Side-chain replacements in a nanobody against a MoaD family protein

The target is a MoaD family protein from Halobacteria.

Target sequence: MDVEVKLFGPMREDVGEKTLVRTLPEGATVADLVADLVADYPVLDGRLLDDEGDIDTHVNVTVNGTNVRQRDELATELEDGDVLRTAPQVVGGRE

Starting nanobody, numbered sequentially along the chain: QVQLQESGGGLVQAGGSLRLSCTTSGFTSSIIGVSWFRQAPGEEREFVGAITVRGGITYYADSVKGRFTISRDNAKNTFYLQMNSLKTEDTAVYYCAALSLDRGTGRGRRYWGQGTQVTVSS

In silico complex, binder last:
Amino acid sequence: MDVEVKLFGPMREDVGEKTLVRTLPEGATVADLVADLVADYPVLDGRLLDDEGDIDTHVNVTVNGTNVRQRDELATELEDGDVLRTAPQVVGGRE
Amino acid sequence: QVQLQESGGGLVQAGGSLRLSCTTSGFTSSIIGVSWFRQAPGEEREFVGAITVRGGITYYADSVKGRFTISRDNAKNTFYLQMNSLKTEDTAVYYCAALSLDRGTGRGRRYWGQGTQVTVSS
Repeated sequence: MDVEVKLFGPMREDVGEKTLVRTLPEGATVADLVADLVADYPVLDGRLLDDEGDIDTHVNVTVNGTNVRQRDELATELEDGDVLRTAPQVVGGRE
Repeated sequence: QVQLQESGGGLVQAGGSLRLSCTTSGFTSSIIGVSWFRQAPGEEREFVGAITVRGGITYYADSVKGRFTISRDNAKNTFYLQMNSLKTEDTAVYYCAALSLDRGTGRGRRYWGQGTQVTVSS
């Protein structure tokens, strides 16, 4: 199956691409997608994942517009044609 | 049991070079990469660079690009951070860490070494 990945902010700059298309086995999860991405773009290790290896609290990851924190986070299942977006979270109420 | 141990830290003059070692054991197939981080006193831990287990692809933070090189010696289960043209702002505790992403559980985990001090004097 194919999943589209849209990168925003520093992640877009570091990777050098706005959009990637990744091919994954059927039944793949967000964890599988992140492992595939980090294998080719190791900068995303530091940008997407915290000290525990979970999605960094300062990063929003959505699948088809739904934040994965409202689903199963890294265990969220993907389907063919899904669009994953990664962007820095706007921190706090400071402007 | 995944384990990492840093060594090779010390005191070095600005403009000098130092090579850090990260000796590893217990790596499983879920380990996808080894990264170097550093932390100066009173600051948050900062990503320095990484190397993928598959393919040996490297990436470096802008602050160290062109000066630092990550490599691997498979025979010794050891990763290296070669630091050249060192600056006083490179002074920090340096850590190596392994990233595991487990397909079965959908969980990420990072395994940390204990750190090694690098001090760059002017």

Nothing here is measured in a lab: every structure and every outcome is a computed prediction.

The first variant puts T52I, T105N and R110E into the starting nanobody, our initial template. Binder T52 in CDR2 rests on target A39 and P42, and T105 in CDR3 grazes target A75. Binder R110 forms a salt bridge with target D45 and hydrogen bonds to the target backbone at D50 and E52. Predicted binding strength is far lower than for the template. No reliable pose emerges, but a glutamate would probably be repelled by this acidic loop.

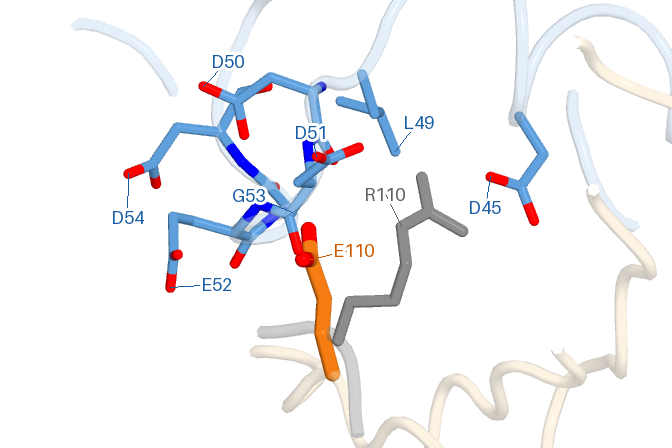
R110E laid onto the template's pose near target D45 and D50 to E52, with the old side chain gray, the new one orange and target residues blue. Each close-up shows one of several predicted models, with close polar atoms joined by dashes; the discussion ignores those that don't recur across predictions.

A50W and Y59H both fall in CDR2, where binder A50 just reaches target P42 and Y59 lies against target P42 and V43. The pair is predicted to be strongly unfavorable. The binder cannot be placed with confidence, perhaps because tryptophan needs much more room than alanine, while histidine offers the nonpolar patch less surface than tyrosine.

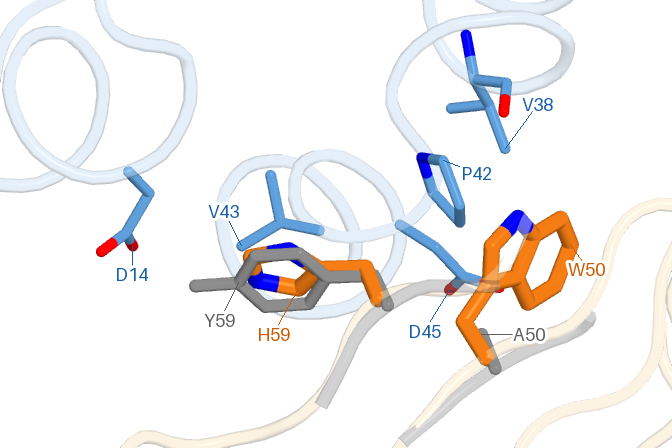
A50W and Y59H laid onto the template's pose beside target P42 and V43.

Y59N shortens the same tyrosine, and L99D changes a CDR3 leucine that leans on target D45 and L49. With these replacements, the complex is expected to be far less stable. Its geometry is uncertain, but two hydrophobic contacts are probably weakened, and the aspartate would bring negative charge close to target D45.

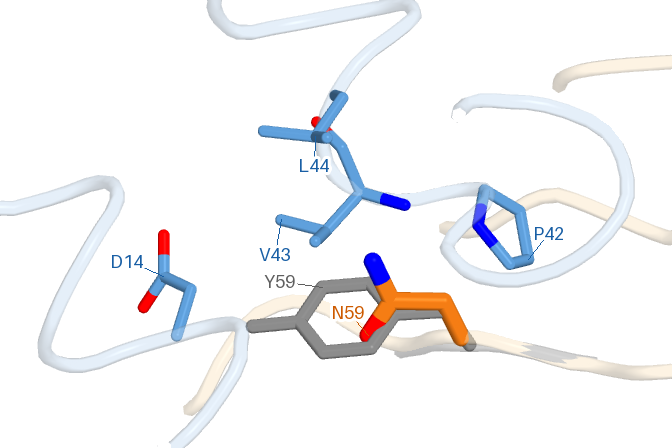
Y59N overlaid on the template's pose near target P42, V43 and L44.

G108S and R110D alter CDR3. Binder G108 skims target E52, G53, D54 and L74, while R110 pairs with target D45. Calculations indicate that the changes strongly disfavor complex formation. There is no dependable structure to inspect, though an acid in place of R110 again suggests charge repulsion.

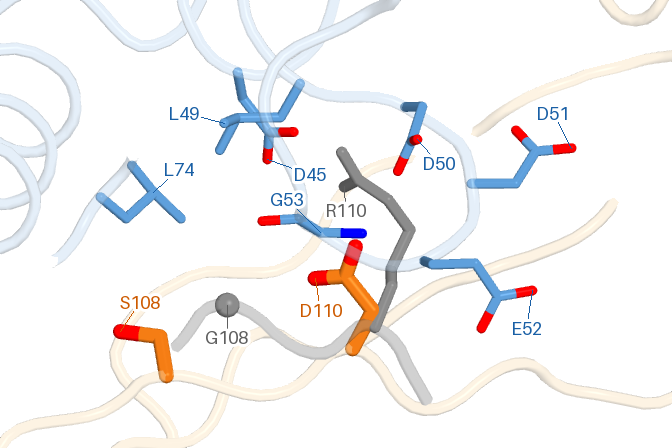
G108S and R110D laid onto the template's pose, with target D45, L49 to G53 and L74.

The next variant combines R54L, T58V and R103E. In CDR2, R54 and T58 lightly touch target A39 and P42 respectively, and in CDR3, R103 forms a salt bridge with target D32. If tested, this variant is predicted to come out far ahead of the template.

The binder shifts its pose, and L54 settles against target P25, A28 and D32. Binder V58 has no steady partner, and E103 only brushes target A75. Elsewhere, binder I32 trades target V38 for A31, F47 meets target P42, and A50 meets target A39. Binder S35 loses its hydrogen bond to target D45, and T52 leaves target A39. Leucine plausibly suits the small nonpolar patch, and losing the salt bridge may free the binder to move, but the effects cannot be separated. All three replacements carry forward as the new template.

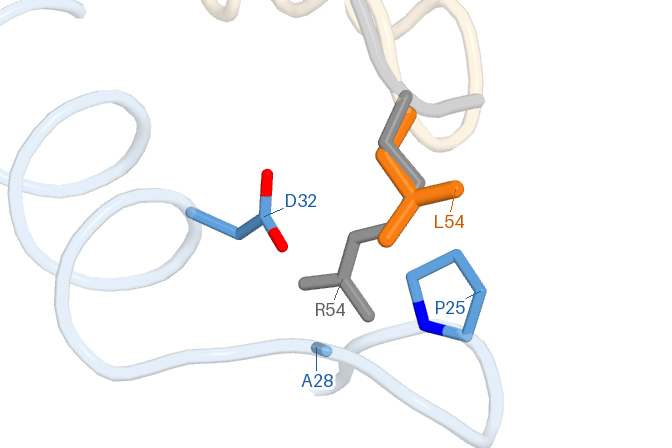
R54L with target P25, A28 and D32, the old binder laid onto the new pose.

G33L, L54R and R107F come next. Binder G33 in CDR1 has no steady contact, L54 occupies its new patch, and R107 in CDR3 forms a salt bridge with target D54. After these changes, the modelled complex is far less stable. No clear pose results, but putting a charge on a nonpolar patch and taking one away from an aspartate could both be costly.

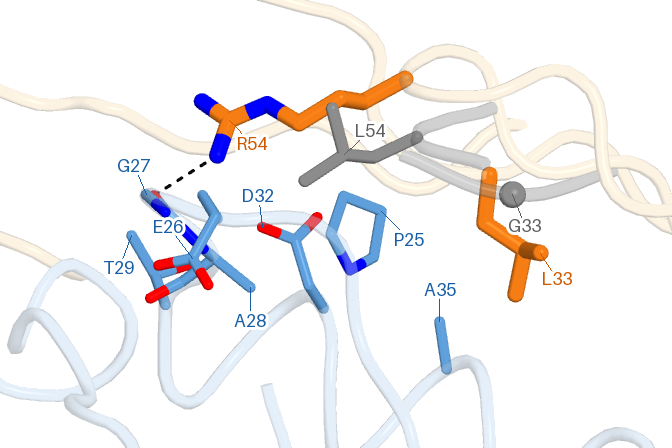
L54R and G33L near target P25, A28, D32 and A35.

E103P, R107F and R109K all sit in CDR3. Binder E103 grazes target A75, while R107 and R109 pair with target D54 and E52 respectively. Computed binding strength falls far below the template's. The new contacts are unresolved. Phenylalanine cannot keep a salt bridge, and proline may distort the loop, so either could be responsible.

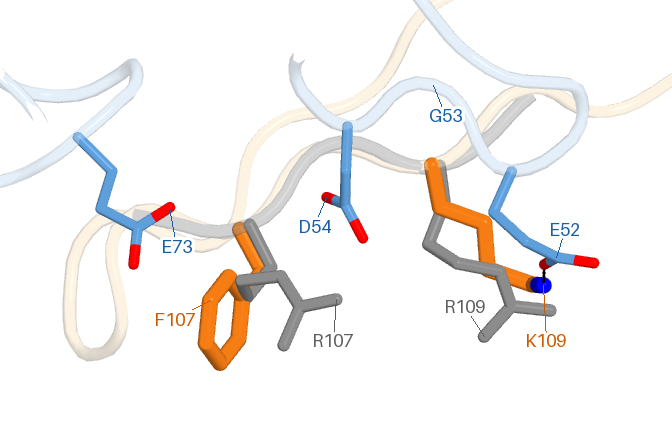
R107F and R109K with target E52, G53, D54 and E73.

Another variant carries T52N, Y59K and L99Y. In the shifted pose, binder T52 touches target D36, and L99 touches target L49 and G53. Binder Y59 hydrogen bonds to target R22 and D36 while lying along the helix at D36, A39 and D40. The prediction for this set is strongly unfavorable. It yields no trustworthy pose. Lysine probably cannot reproduce tyrosine's flat ring and hydroxyl, and a tyrosine at 99 may be too bulky.

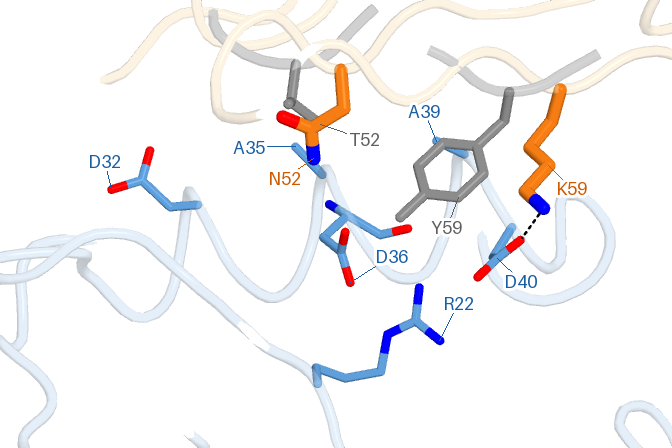
Y59K and T52N beside target R22, D36, A39 and D40.

G106T and R110Y change two CDR3 residues that make backbone-to-backbone hydrogen bonds, G106 with target L74 and R110 with target E52. The arginine also still pairs with target D45. If the binder acquires both, the complex is expected to be much less stable. The pose is unsettled, but tyrosine lacks the charge for that salt bridge, which is a likely contributor.

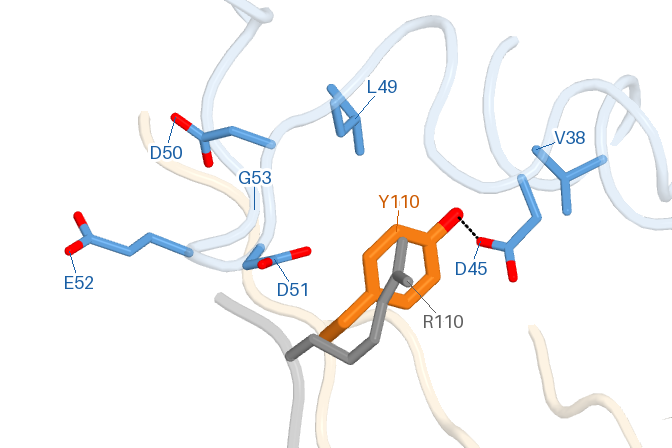
R110Y near target D45 and L49 to G53.

I32T, E103I and R107K span two loops. Binder I32 in CDR1 sits on target A31 and A35, E103 is at the margin by target A75, and R107 pairs with target D54. The calculations weigh heavily against complex formation. Here a pose is available: binder K107 bridges to both target D54 and E73, T32 keeps only target A31, and I103 has no steady contact. Binder A50, T52 and L99 lose their packing on target A39, D36 and L49 respectively. The extra salt bridge apparently cannot make up for a looser fit.

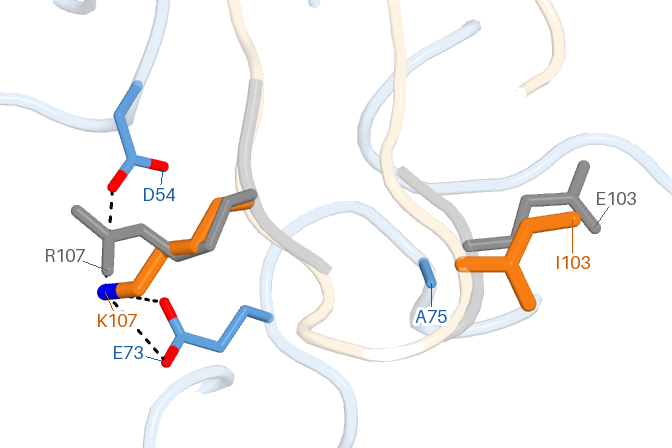
R107K and E103I with target D54, E73 and A75.

L54M, Y59H and G106L replace the leucine on target P25, A28 and D32, the tyrosine bonded to target R22 and D36, and the glycine bonded to target L74. This variant is predicted to finish behind the template. Binder M54 keeps the same partners, and L106 retains the backbone bond while adding contact with target D72, E73 and A75. Binder H59 hydrogen bonds to target D36 and D40 but no longer to R22. Binder T52 gains target A35, while L101 loses target A31. The lost contacts may outweigh the added ones.

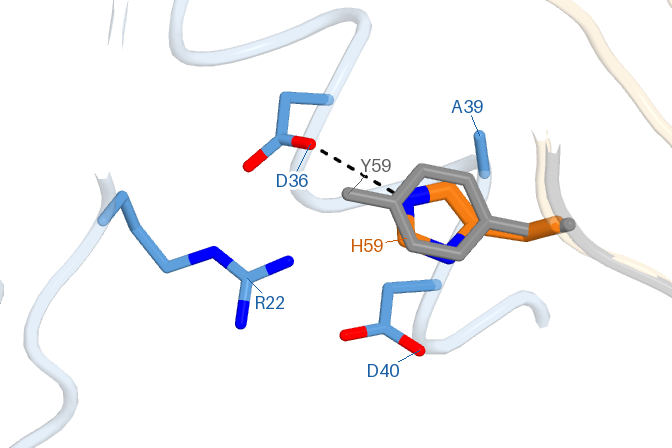
Y59H among target R22, D36, A39 and D40.

I57N, R107N and R109H follow. Binder I57 in CDR2 makes only glancing contact with target T23 and D36, and the two arginines pair with target D54 and E52. Following these replacements, the predicted complex is far less stable. No convincing pose is found. Removing two positive charges that face acidic residues seems the likeliest cause.

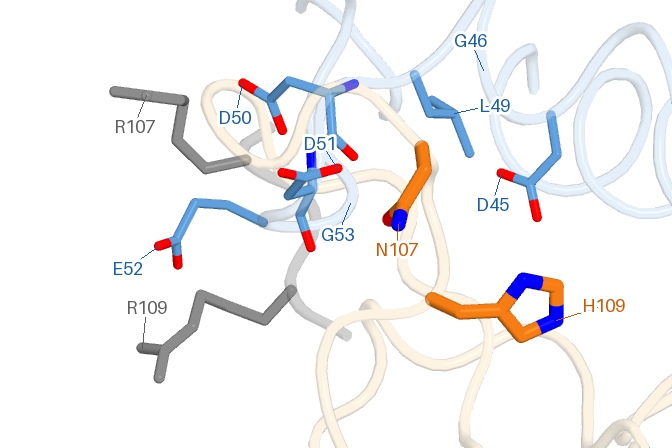
R107N and R109H laid onto the template's pose, with target D45 and L49 to G53.

T52A, R107K and R110G affect the binder's packing on target D36 and its salt bridges to target D54 and D45, in that order. Modelled binding is much weaker than the template's. The arrangement of the chains is uncertain, but glycine removes the charged side chain at 110 and may make CDR3 floppier.

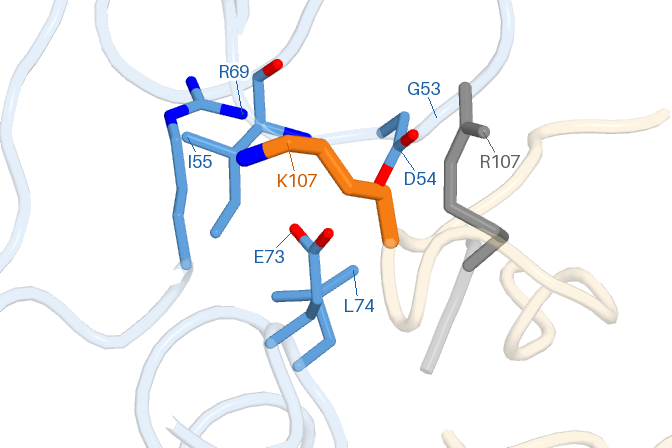
R107K overlaid on the template's pose near target D54, E73 and L74.

I32L reshapes the side chain resting on target A31 and A35, and R110N replaces the arginine paired with target D45. The computed effect is strongly unfavorable. With no firm pose to consult, suspicion falls mainly on the lost charge, since isoleucine to leucine is the milder change.

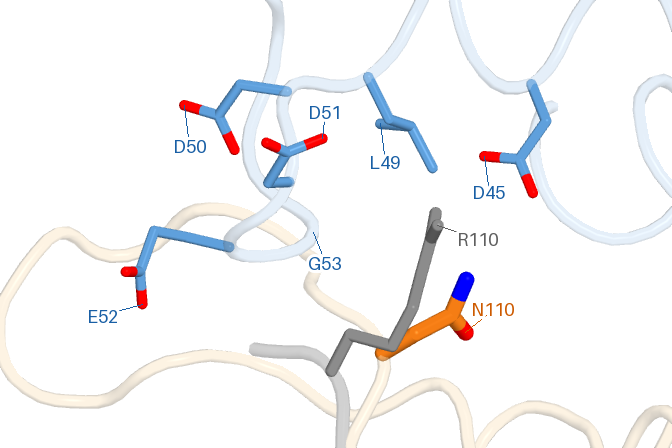
R110N laid onto the template's pose beside target D45 and L49 to G53.

I32Y, T52I and R109K are tried together. Binder I32 contacts target A31 and A35, T52 contacts target D36, and R109 pairs with target E52. With all three, the complex is expected to be about as stable as before. Binder Y32 lies on target A31 and D32, I52 covers target A35 and D36, and K109 keeps the salt bridge. Binder L99 trades target L49 for A35 and R110 gains target G53, while binder A50 and L101 lose target A39 and A31 respectively. Gains and losses seem to cancel, which suggests that T52I and R109K were not the main trouble in earlier variants. The template stays unchanged.

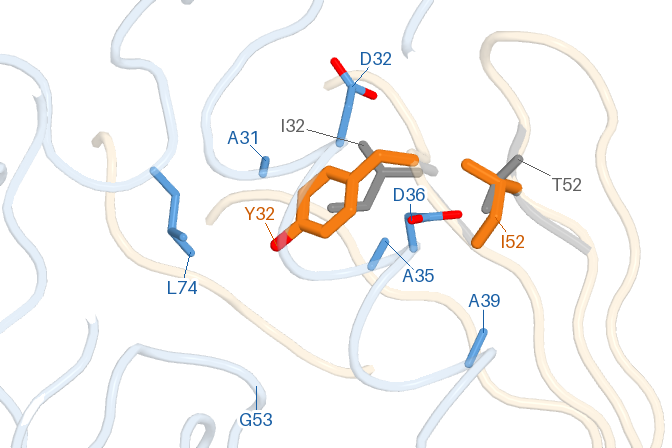
I32Y and T52I against target A31, D32, A35 and D36.

Y59V and R107K replace the tyrosine bonded to target R22 and D36 and the arginine paired with target D54. Calculations show complex formation to be strongly disfavored. No pose is reliable, but valine can supply neither the ring nor its hydroxyl. Lysine may contribute too, since every variant carrying R107K fares poorly.

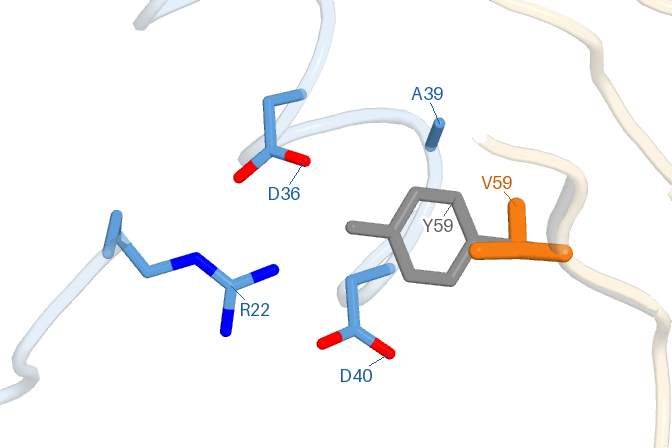
Y59V laid onto the template's pose with target R22, D36, A39 and D40.

G55A and I57N change two CDR2 residues at the edge of the interface: G55 brushes target P25, and I57 skims target T23 and D36. In a test, this variant is predicted to come out ahead of the template. Binder A55 now rests on target P25, and N57 hydrogen bonds to target D36. A methyl group against proline and an amide beside aspartate are both plausible gains, though neither is tried alone. The result also suggests that I57N was held back earlier by the accompanying loss of two arginines. Both replacements are kept.

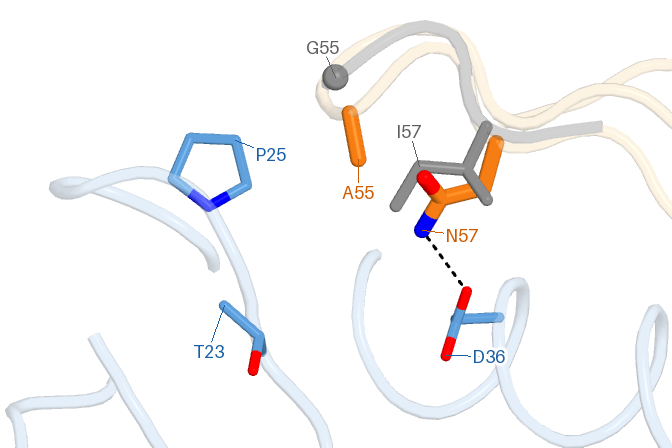
G55A and I57N with target T23, P25 and D36.

The best design overall carries R54L, G55A, I57N, T58V and R103E. It ranks far above the starting nanobody, and its interface is predicted with confidence.

Final sequence: QVQLQESGGGLVQAGGSLRLSCTTSGFTSSIIGVSWFRQAPGEEREFVGAITVLAGNVYYADSVKGRFTISRDNAKNTFYLQMNSLKTEDTAVYYCAALSLDEGTGRGRRYWGQGTQVTVSS

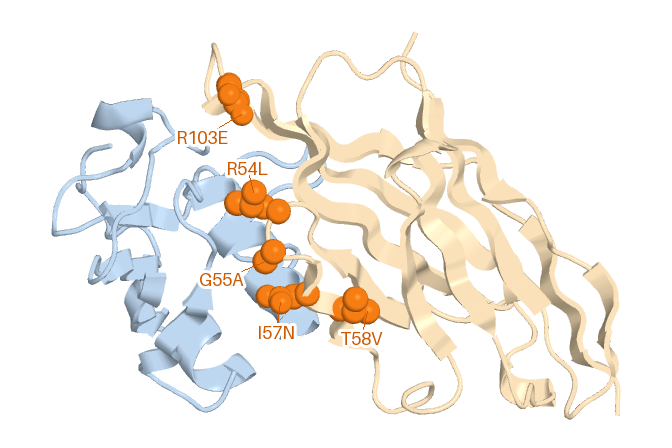
The whole final complex, with the target pale blue, the binder pale orange and side chains that differ from the start as orange spheres.

The predictions favor a binder that covers this target's small nonpolar patches and gives its many acids suitable partners. In CDR2, that means leucine at 54 and alanine at 55 around target P25, asparagine at 57 for target D36, and tyrosine at 59 to link target R22 and D36. Binder I32, F47, A50 and L101 add hydrophobic packing along the target helix bearing A31, A39 and P42. In CDR3, the predictions favor arginines at 107 and 110 for target D54 and D45, with glycines 106 and 108 bonding through their backbones to target L74 and D54. Larger side chains at binder positions 32 and 52 and a lysine at 109 are tolerated together, without gain.

Because the replacements all come in groups, the cautions are inferences. The predictions argue against acidic or neutral residues at binder position 110, giving up R107 or Y59, returning arginine to 54, and putting an acid or a bulky ring at 99. They also give no reason to add contacts at the rim at the expense of packing along the target helix.